Q: The target is the NLI interacting factor-like phosphatase from Planctomycetia.

Target sequence: MVYLRPYLAEFLEQTSQLFKLALWSSSSPDYVEAIVSQIIPASVSLEFAWSRDRCITRFDPEWQSYYYVKDLRKVKRYGYDLNRTLIVDDTPRKVERNYGNAIYVTPWYGDDRQDNELRRLAAYLPKFCEAPNLRRIEKRNWKNREY

Starting binder: DPILILSHDDDPGEALAGVDPDFDRAYRAGTPTAALLDDLRRRYGGDPLLAAFINDLREIVTSPDPEPYRRYLRERDRRDRRRGRRRRARRFFF

Co-folded model of the target and the binder:
Amino acid sequence: MVYLRPYLAEFLEQTSQLFKLALWSSSSPDYVEAIVSQIIPASVSLEFAWSRDRCITRFDPEWQSYYYVKDLRKVKRYGYDLNRTLIVDDTPRKVERNYGNAIYVTPWYGDDRQDNELRRLAAYLPKFCEAPNLRRIEKRNWKNREY
Amino acid sequence: DPILILSHDDDPGEALAGVDPDFDRAYRAGTPTAALLDDLRRRYGGDPLLAAFINDLREIVTSPDPEPYRRYLRERDRRDRRRGRRRRARRFFF
């Protein structure tokens, strides 16, 4: 009934060896708890699993609607160095104040069982492990380049 | 040493529409009811991910202030236009 993006478990296990991992969703605390218990492998520890209450709300005047923003200043205040912080997202608007820290993945809608985005991302991410300021590394078009 | 934050958002209406055809019809019409969501809670409440989505959407639908529900519908319409197609399967992570 629930479909997970291909390579998700391997991605989480591989990246947990190189990074401290965290989860941040604009969904409810109950949903985040369900993801942690049902989807995150037992071998993977998360530094935090944040939900809607850590997001800020912004208004989009074009659509007359509110949306949630994950402002990395909250991560900095929690004790993390933003020069050594990456955030992975499929929604560029949601990364205000996160410019330079974000890697964007192609959205997955549950219908492409041949999707390999997470495998490609896992192969790309190790380049950030030694960078003193990973914000200076160009991350746009990461799939189309081997810089 | 570096930290990787997995940022993920799900759309409760899209998730439920991918699972239940009666909800999909109501979702397209823009009028999911509390009674329909209560029925879905009974049928799907054993799945913690679906239960969380049903509860989130029910709070929006039953709000005494109609503005959260109207905003939810506008956000749905915006997402539908950007995607250009329906999803057949529900996804919950990345």
């Amino acid at each position: 009934m629930v479909y997970l993006r291909p390579y998700l478990a391997e991605f989480l296990e591989q990246t947990s060896q190189l990074f401290k991992l965290a989860l941040w969703s604009s969904s409810s605390p109950d949903y985040v708890e369900a993801i942690v218990s049902q989807i995150i492998p037992a071998s993977v520890s998360l530094e935090f699993a944040w939900s809607r209450d850590r997001c800020i709300t912004r208004f989009d005047p074009e659509w007359q609607s509110y949306y949630y923003v994950k402002d990395l200043r909250k991560v900095k205040r929690y004790g993390y160095d933003l020069n050594r912080t990456l955030i992975v997202d499929d929604t560029p608007r949601k990364v205000e104040r996160n410019y330079g820290n974000a890697i964007y993945v192609t959205p997955w809608y549950g219908d492409d069982r041949q999707d390999n985005e997470l495998r490609r991302l896992a192969a790309y991410l190790p380049k950030f492990c030694e960078a003193p300021n990973l914000r200076r590394i160009e991350k746009r078009n990461w799939k189309n380049r081997e810089y | 040493d570096p930290i990787l934050i997995l940022s993920h958002d799900d759309d409760p209406g899209e998730a439920l529409a991918g699972v239940d055809p009666d909800f999909d019809r109501a979702y397209r019409a823009g009028t999911p009811t509390a009674a329909l969501l209560d029925d879905l809670r009974r049928r799907y409440g054993g799945d913690p991910l679906l239960a969380a989505f049903i509860n989130d959407l029910r709070e929006i639908v039953t709000s005494p202030d109609p503005e959260p529900y109207r905003r939810y519908l506008r956000e749905r319409d915006r997402r539908d236009r950007r995607r250009g197609r329906r999803r057949r399967a529900r996804r919950f992570f990345f």

A: Every structure and binding effect here is a computational prediction, not a laboratory measurement.

Q: The first round makes the binder swaps Arg71Tyr and Arg78Val. Arg71 rests on target Tyr66, while Arg78 touches Trp63 and forms a salt bridge with Asp60. Is this a worse binder?

A: No, it's predicted to bind about the same. Tyr71 meets target Tyr67 and Tyr68, and Val78 makes no lasting contact. The salt bridge may be dispensable, or its loss offset. Neither swap stays.

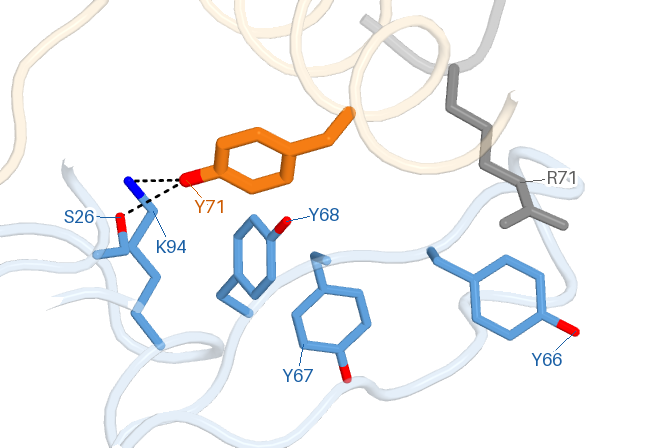
Arg71Tyr near target Tyr66, Tyr67 and Tyr68, with the old binder overlaid on the new pose (old side chain gray, new orange, target blue). In every panel, a dashed line is a polar contact in that particular model; some don't hold up in repeat predictions, and the text doesn't count them.

Q: Next come Arg74Asp and Arg87Ile. Arg74 hydrogen-bonds to target Gln64's backbone, and Arg87 lies against Tyr109. Is binding better, or not?

A: Not better; the prediction is essentially unchanged. Neither replacement holds a contact, suggesting these arginines contribute little. The starting design remains the incumbent.

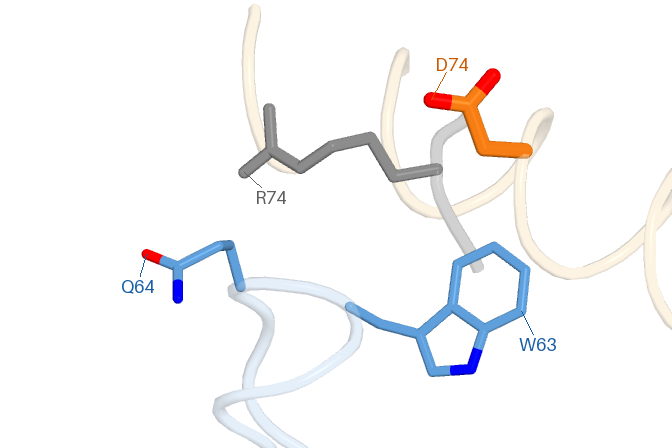
Arg74Asp with target Trp63 and Gln64.

Q: Helix residue Asp56 hydrogen-bonds to target Ser28 and forms a salt bridge with Arg52. Would Asp56Glu hurt binding?

A: No, it should help a great deal, actually. Glu56 gives up Ser28 but keeps the bridge, and its extra methylene probably lets the charge reach Arg52 more comfortably. This becomes the incumbent.

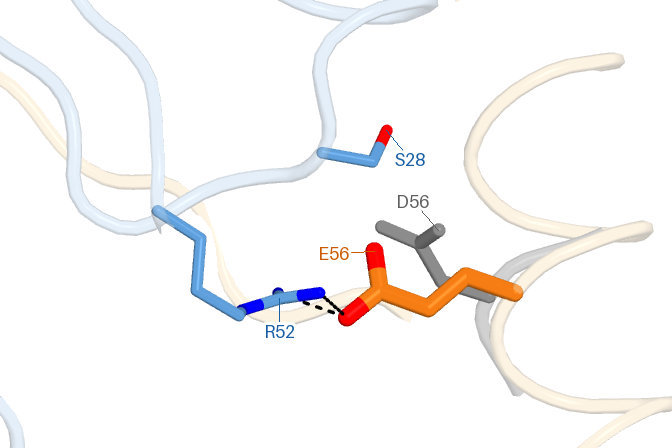
Asp56Glu with target Ser28 and Arg52.

Q: In a binder loop, Asp9 bonds to target Ser26, Lys70 and Lys94, and Asp10 to Ser27 and Tyr31. Does Asp9Arg with Asp10Leu retain, exceed or fall short of the incumbent's binding?

A: It falls short in the prediction. Leu10 touches target Ser27 and Tyr31 without hydrogen bonds, and Arg9 puts a positive charge beside Lys94. Repulsion and lost polar bonds could both contribute. The pair is dropped.

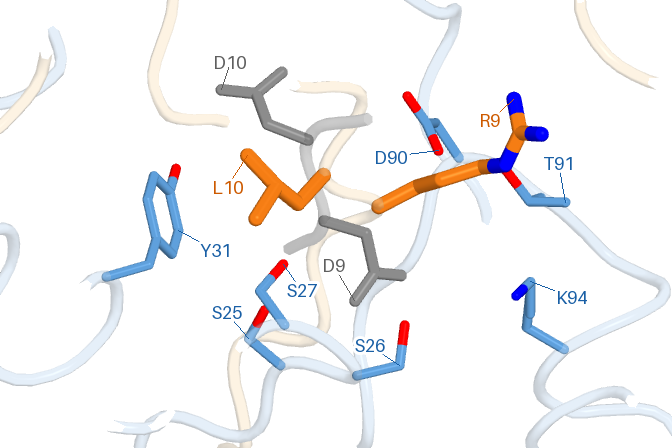
Asp9Arg and Asp10Leu near target Ser26, Ser27, Tyr31 and Lys94.

Q: Arg71 touches target Tyr66, and Phe92, in the binder's tail, grazes Val2, Tyr3, Leu4 and Trp108. Is the binder worse after Arg71Trp and Phe92Ser?

A: Yes, it's predicted to bind worse. Trp71 keeps Tyr66 and Ser92 meets Trp108, while binder Arg86 loses its salt bridge to target Asp111. The contacts don't show which swap is responsible, and both are discarded.

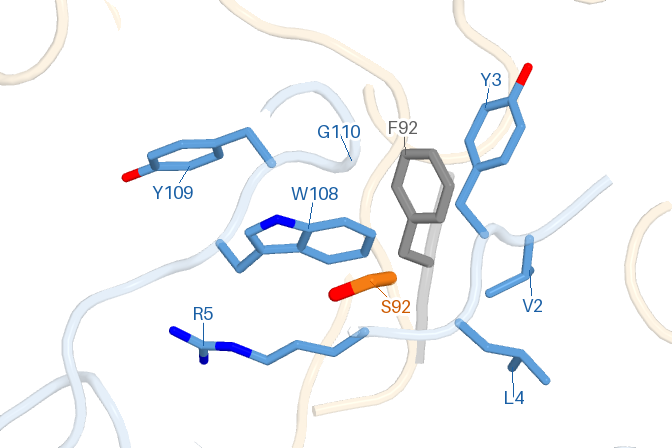
Phe92Ser near target Val2, Tyr3, Leu4 and Trp108.

Q: His8, ending the binder's strand, hydrogen-bonds to target Trp24, Ser25 and Tyr31. Helix residue Leu49 sits against Val2, Tyr31, Ala34, Ile35 and Ile39. Is binding better after His8Ser and Leu49Ile, or not?

A: Better, yes, as modelled. Ser8 loses Tyr31 but adds a backbone bond to target Ser26, and Ile49 keeps the hydrophobic patch apart from Val2. A smaller residue may let the strand pair further, though neither swap is tested alone. Both join the incumbent.

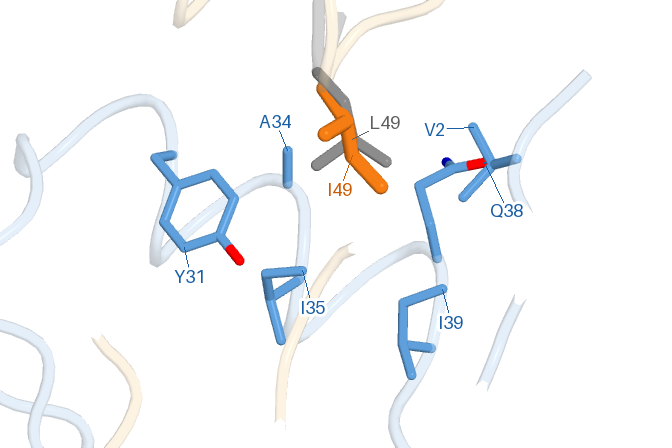
Leu49Ile near target Tyr31, Ala34, Ile35 and Ile39.

Q: Arg71 still rests on target Tyr66, while Phe92 now touches Val2 and pairs with Tyr3's backbone. Would Arg71Phe with Phe92Glu hurt?

A: No, likely no real effect. Phe71 touches target Gln64 and Tyr66, and Glu92 only brushes the surface, so a ring at 92 seems optional. The incumbent stands.

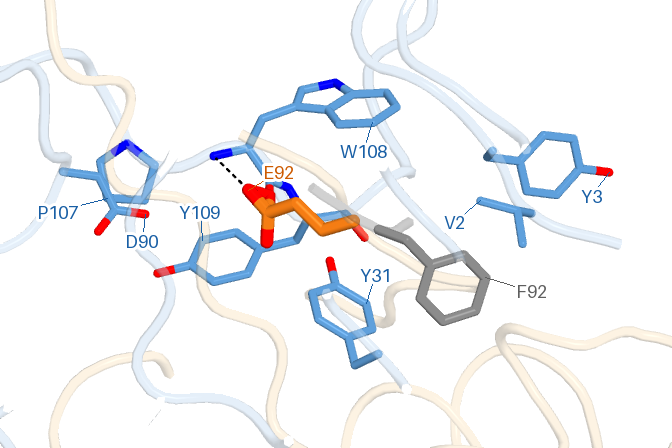
Phe92Glu near target Tyr3, Tyr31 and Trp108.

Q: Asp10 hydrogen-bonds to target Tyr31 and, through its backbone, to Ser27. Does Asp10Gln retain, exceed or fall short of the incumbent's binding?

A: It's predicted to retain it. Gln10 loses the bond to Tyr31 but still leans on it and holds Ser27, so the negative charge appears unnecessary. Asp10 stays.

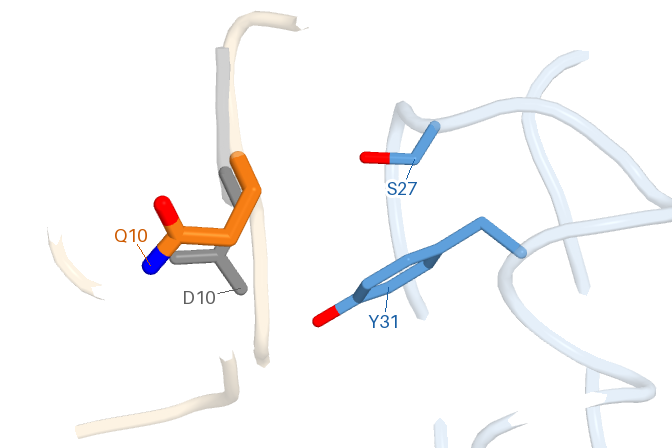
Asp10Gln with target Ser27 and Tyr31.

Q: Ser8 makes backbone bonds with target Trp24, Ser25 and Ser26, and Arg74 with the backbone of Trp63 and Gln64. Is the binder worse after Ser8Leu and Arg74Asp?

A: Yes, its computed binding is worse. Leu8 touches target Leu23 but loses Ser26, and Asp74 touches Ser65 instead. Arg74Asp was tolerated in an earlier background, so bulk at position 8 is the likelier cause. Neither is kept.

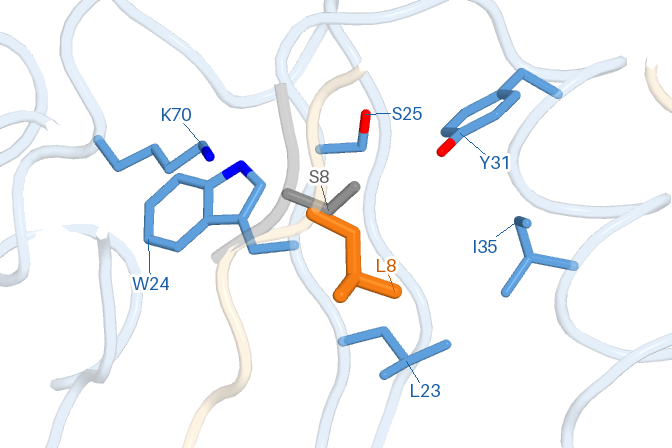
Ser8Leu near target Leu23, Trp24 and Ser25.

Q: Glu56 forms the salt bridge with target Arg52. Is binding better after Glu56Tyr, or not?

A: Not. It's predicted to be far worse. Tyr56 only skims target Ser28 and Arg52, and a neutral ring apparently cannot replace a well-placed carboxylate. Glu56 remains.

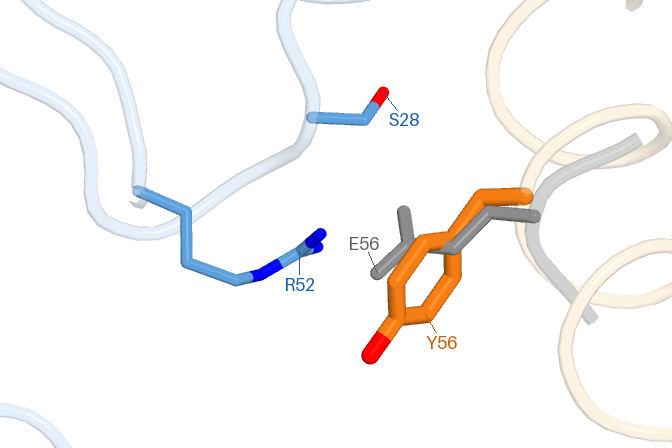
Glu56Tyr with target Ser28 and Arg52.

Q: On one binder helix, Arg74 holds target Trp63 and Gln64, and Glu75 hydrogen-bonds to Ser65. Would Arg74Trp with Glu75Arg hurt?

A: Yes, it's predicted to hurt. Both replacements make only glancing contact, and binder Asp9 loses its bridge to target Lys94. Added bulk and positive charge may unsettle the helix's placement. The incumbent holds.

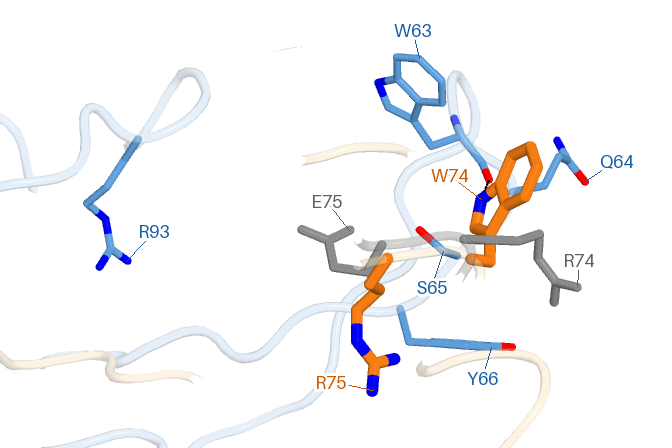
Arg74Trp and Glu75Arg near target Trp63, Gln64, Ser65 and Tyr66.

Q: Asp9 bonds to target Ser26, Lys70 and Lys94 but sits near Asp89. Pro32 has no lasting target contact, and Glu75 bonds to Ser65. Does combining Asp9Thr, Pro32Ile and Glu75Asp retain, exceed or fall short of the incumbent's binding?

A: It's predicted to exceed it. Thr9 hydrogen-bonds to target Ser26 and Lys94, Ile32 makes no steady contact, and Asp75 grazes Ser65 and Tyr66. A neutral hydroxyl may suit this site of mixed charges, though the credit can't be divided. All three carry forward.

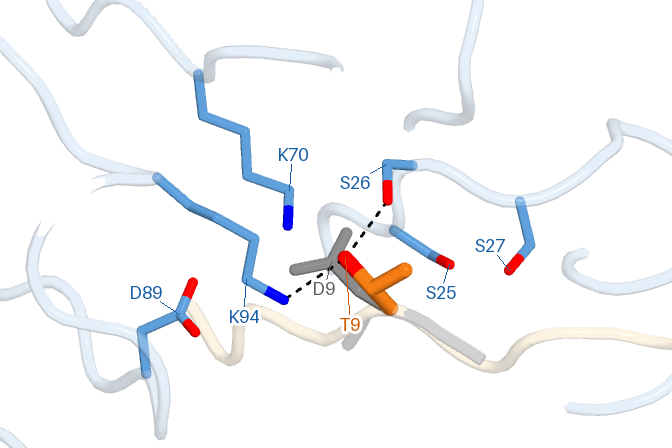
Asp9Thr near target Ser26, Lys70, Asp89 and Lys94.

Q: Strand residue Ile3 nestles among target Lys20, Glu47, Phe48, Tyr80 and Thr85, and helix residue Phe53 touches Tyr31. Is the binder worse after Ile3Tyr and Phe53Val?

A: Yes, it's expected to bind worse. Tyr3 keeps the backbone pairing but loses target Phe48, while Val53 still reaches Tyr31. Either a poorly fitting ring at 3 or thinner packing at 53 could explain it. Both are dropped.

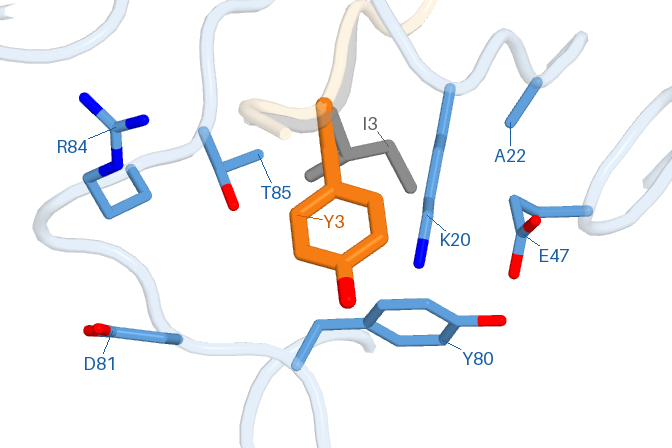
Ile3Tyr near target Lys20, Glu47, Tyr80 and Thr85.

Q: Strand residue Ser7 hydrogen-bonds to target Lys70 and Asp89, and tail residue Phe93 lies against Leu4 and Leu8. Is binding better after Ser7Ile and Phe93Tyr, or not?

A: Not. The prediction is far worse, and the binder shifts position. Ile7 now pairs with target Ala22 and Trp24, suggesting the strand slips out of register, and Tyr93 moves to Asp90. Isoleucine cannot replace serine's polar bonds, and tyrosine's hydroxyl may not suit the leucines. Neither stays.

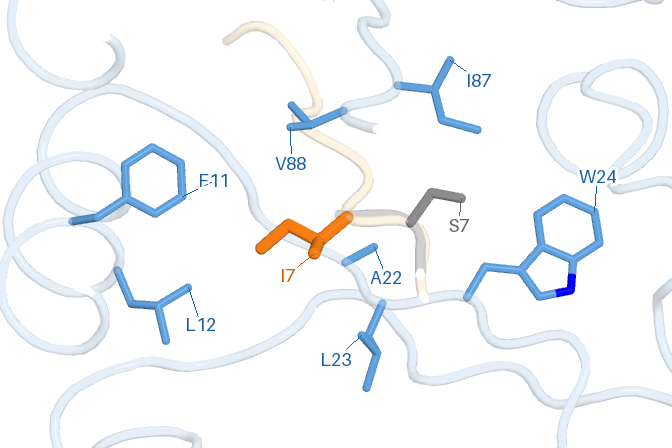
Ser7Ile near target Ala22, Leu23 and Trp24.

Q: Arg90 just brushes target Tyr3, and Phe92 now sits against Leu23, Tyr31 and Ile35. Would Arg90Val with Phe92Val hurt?

A: No, little change is predicted. Both valines pair with target Tyr3's backbone, and Val92 touches Val2 and Tyr31. This stretch seems adaptable, and the incumbent stays.

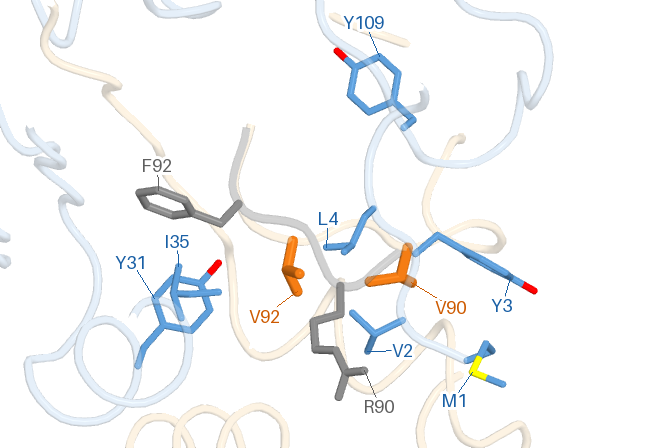
Arg90Val and Phe92Val near target Val2, Tyr3 and Tyr31.

Q: Ala52 lies against target Asp30 and Tyr31, Arg74 holds Trp63 and Gln64, and terminal Phe94 sits among Phe11, Val88 and Leu118. Does combining Ala52Glu, Arg74Lys and Phe94Ile retain, exceed or fall short of the incumbent's binding?

A: It falls far short in the prediction, and the pose changes. Glu52 moves to target Ser65 and Tyr66, Lys74 loses steady contact, and Ile94 touches Val88 and Val105. Repulsion from target Asp30 and an underfilled pocket are both plausible causes. None is kept.

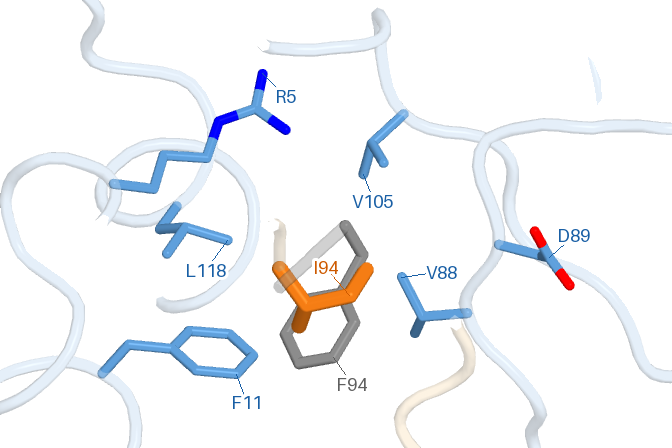
Phe94Ile near target Phe11, Val88, Val105 and Leu118.

Q: Which design is best overall?

A: The one carrying His8Ser, Asp9Thr, Pro32Ile, Leu49Ile, Asp56Glu and Glu75Asp, predicted to bind far better than the start.

Its sequence: DPILILSSTDDPGEALAGVDPDFDRAYRAGTITAALLDDLRRRYGGDPILAAFINELREIVTSPDPEPYRRYLRDRDRRDRRRGRRRRARRFFF

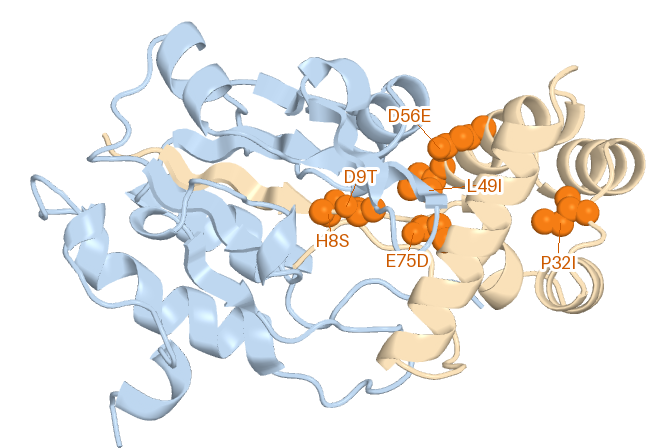
The final complex, target pale blue and binder pale orange, with changed side chains as orange spheres.

Q: What does this target want from a binder?

A: The predictions favor a strand, binder residues 2 to 8, paired between target Lys20 to Ser26 and Arg84 to Val88. It works best with aliphatic side chains at 3 to 6, followed by small polar ones at 7 to 9. The clearest preference is glutamate at 56, facing target Arg52, since single swaps isolate it.

On weaker evidence, they favor a branched hydrophobe at 49, alanine at 52 and phenylalanine at 53 around target Tyr31, with phenylalanines at 93 and 94 in hydrophobic pockets. Binder positions 10, 71, 90 and 92 accept some variety. The predictions argue against a ring at 56 and, from combined swaps, against bulky hydrophobes at 7 or 8, positive charge at 9 and an acid at 52.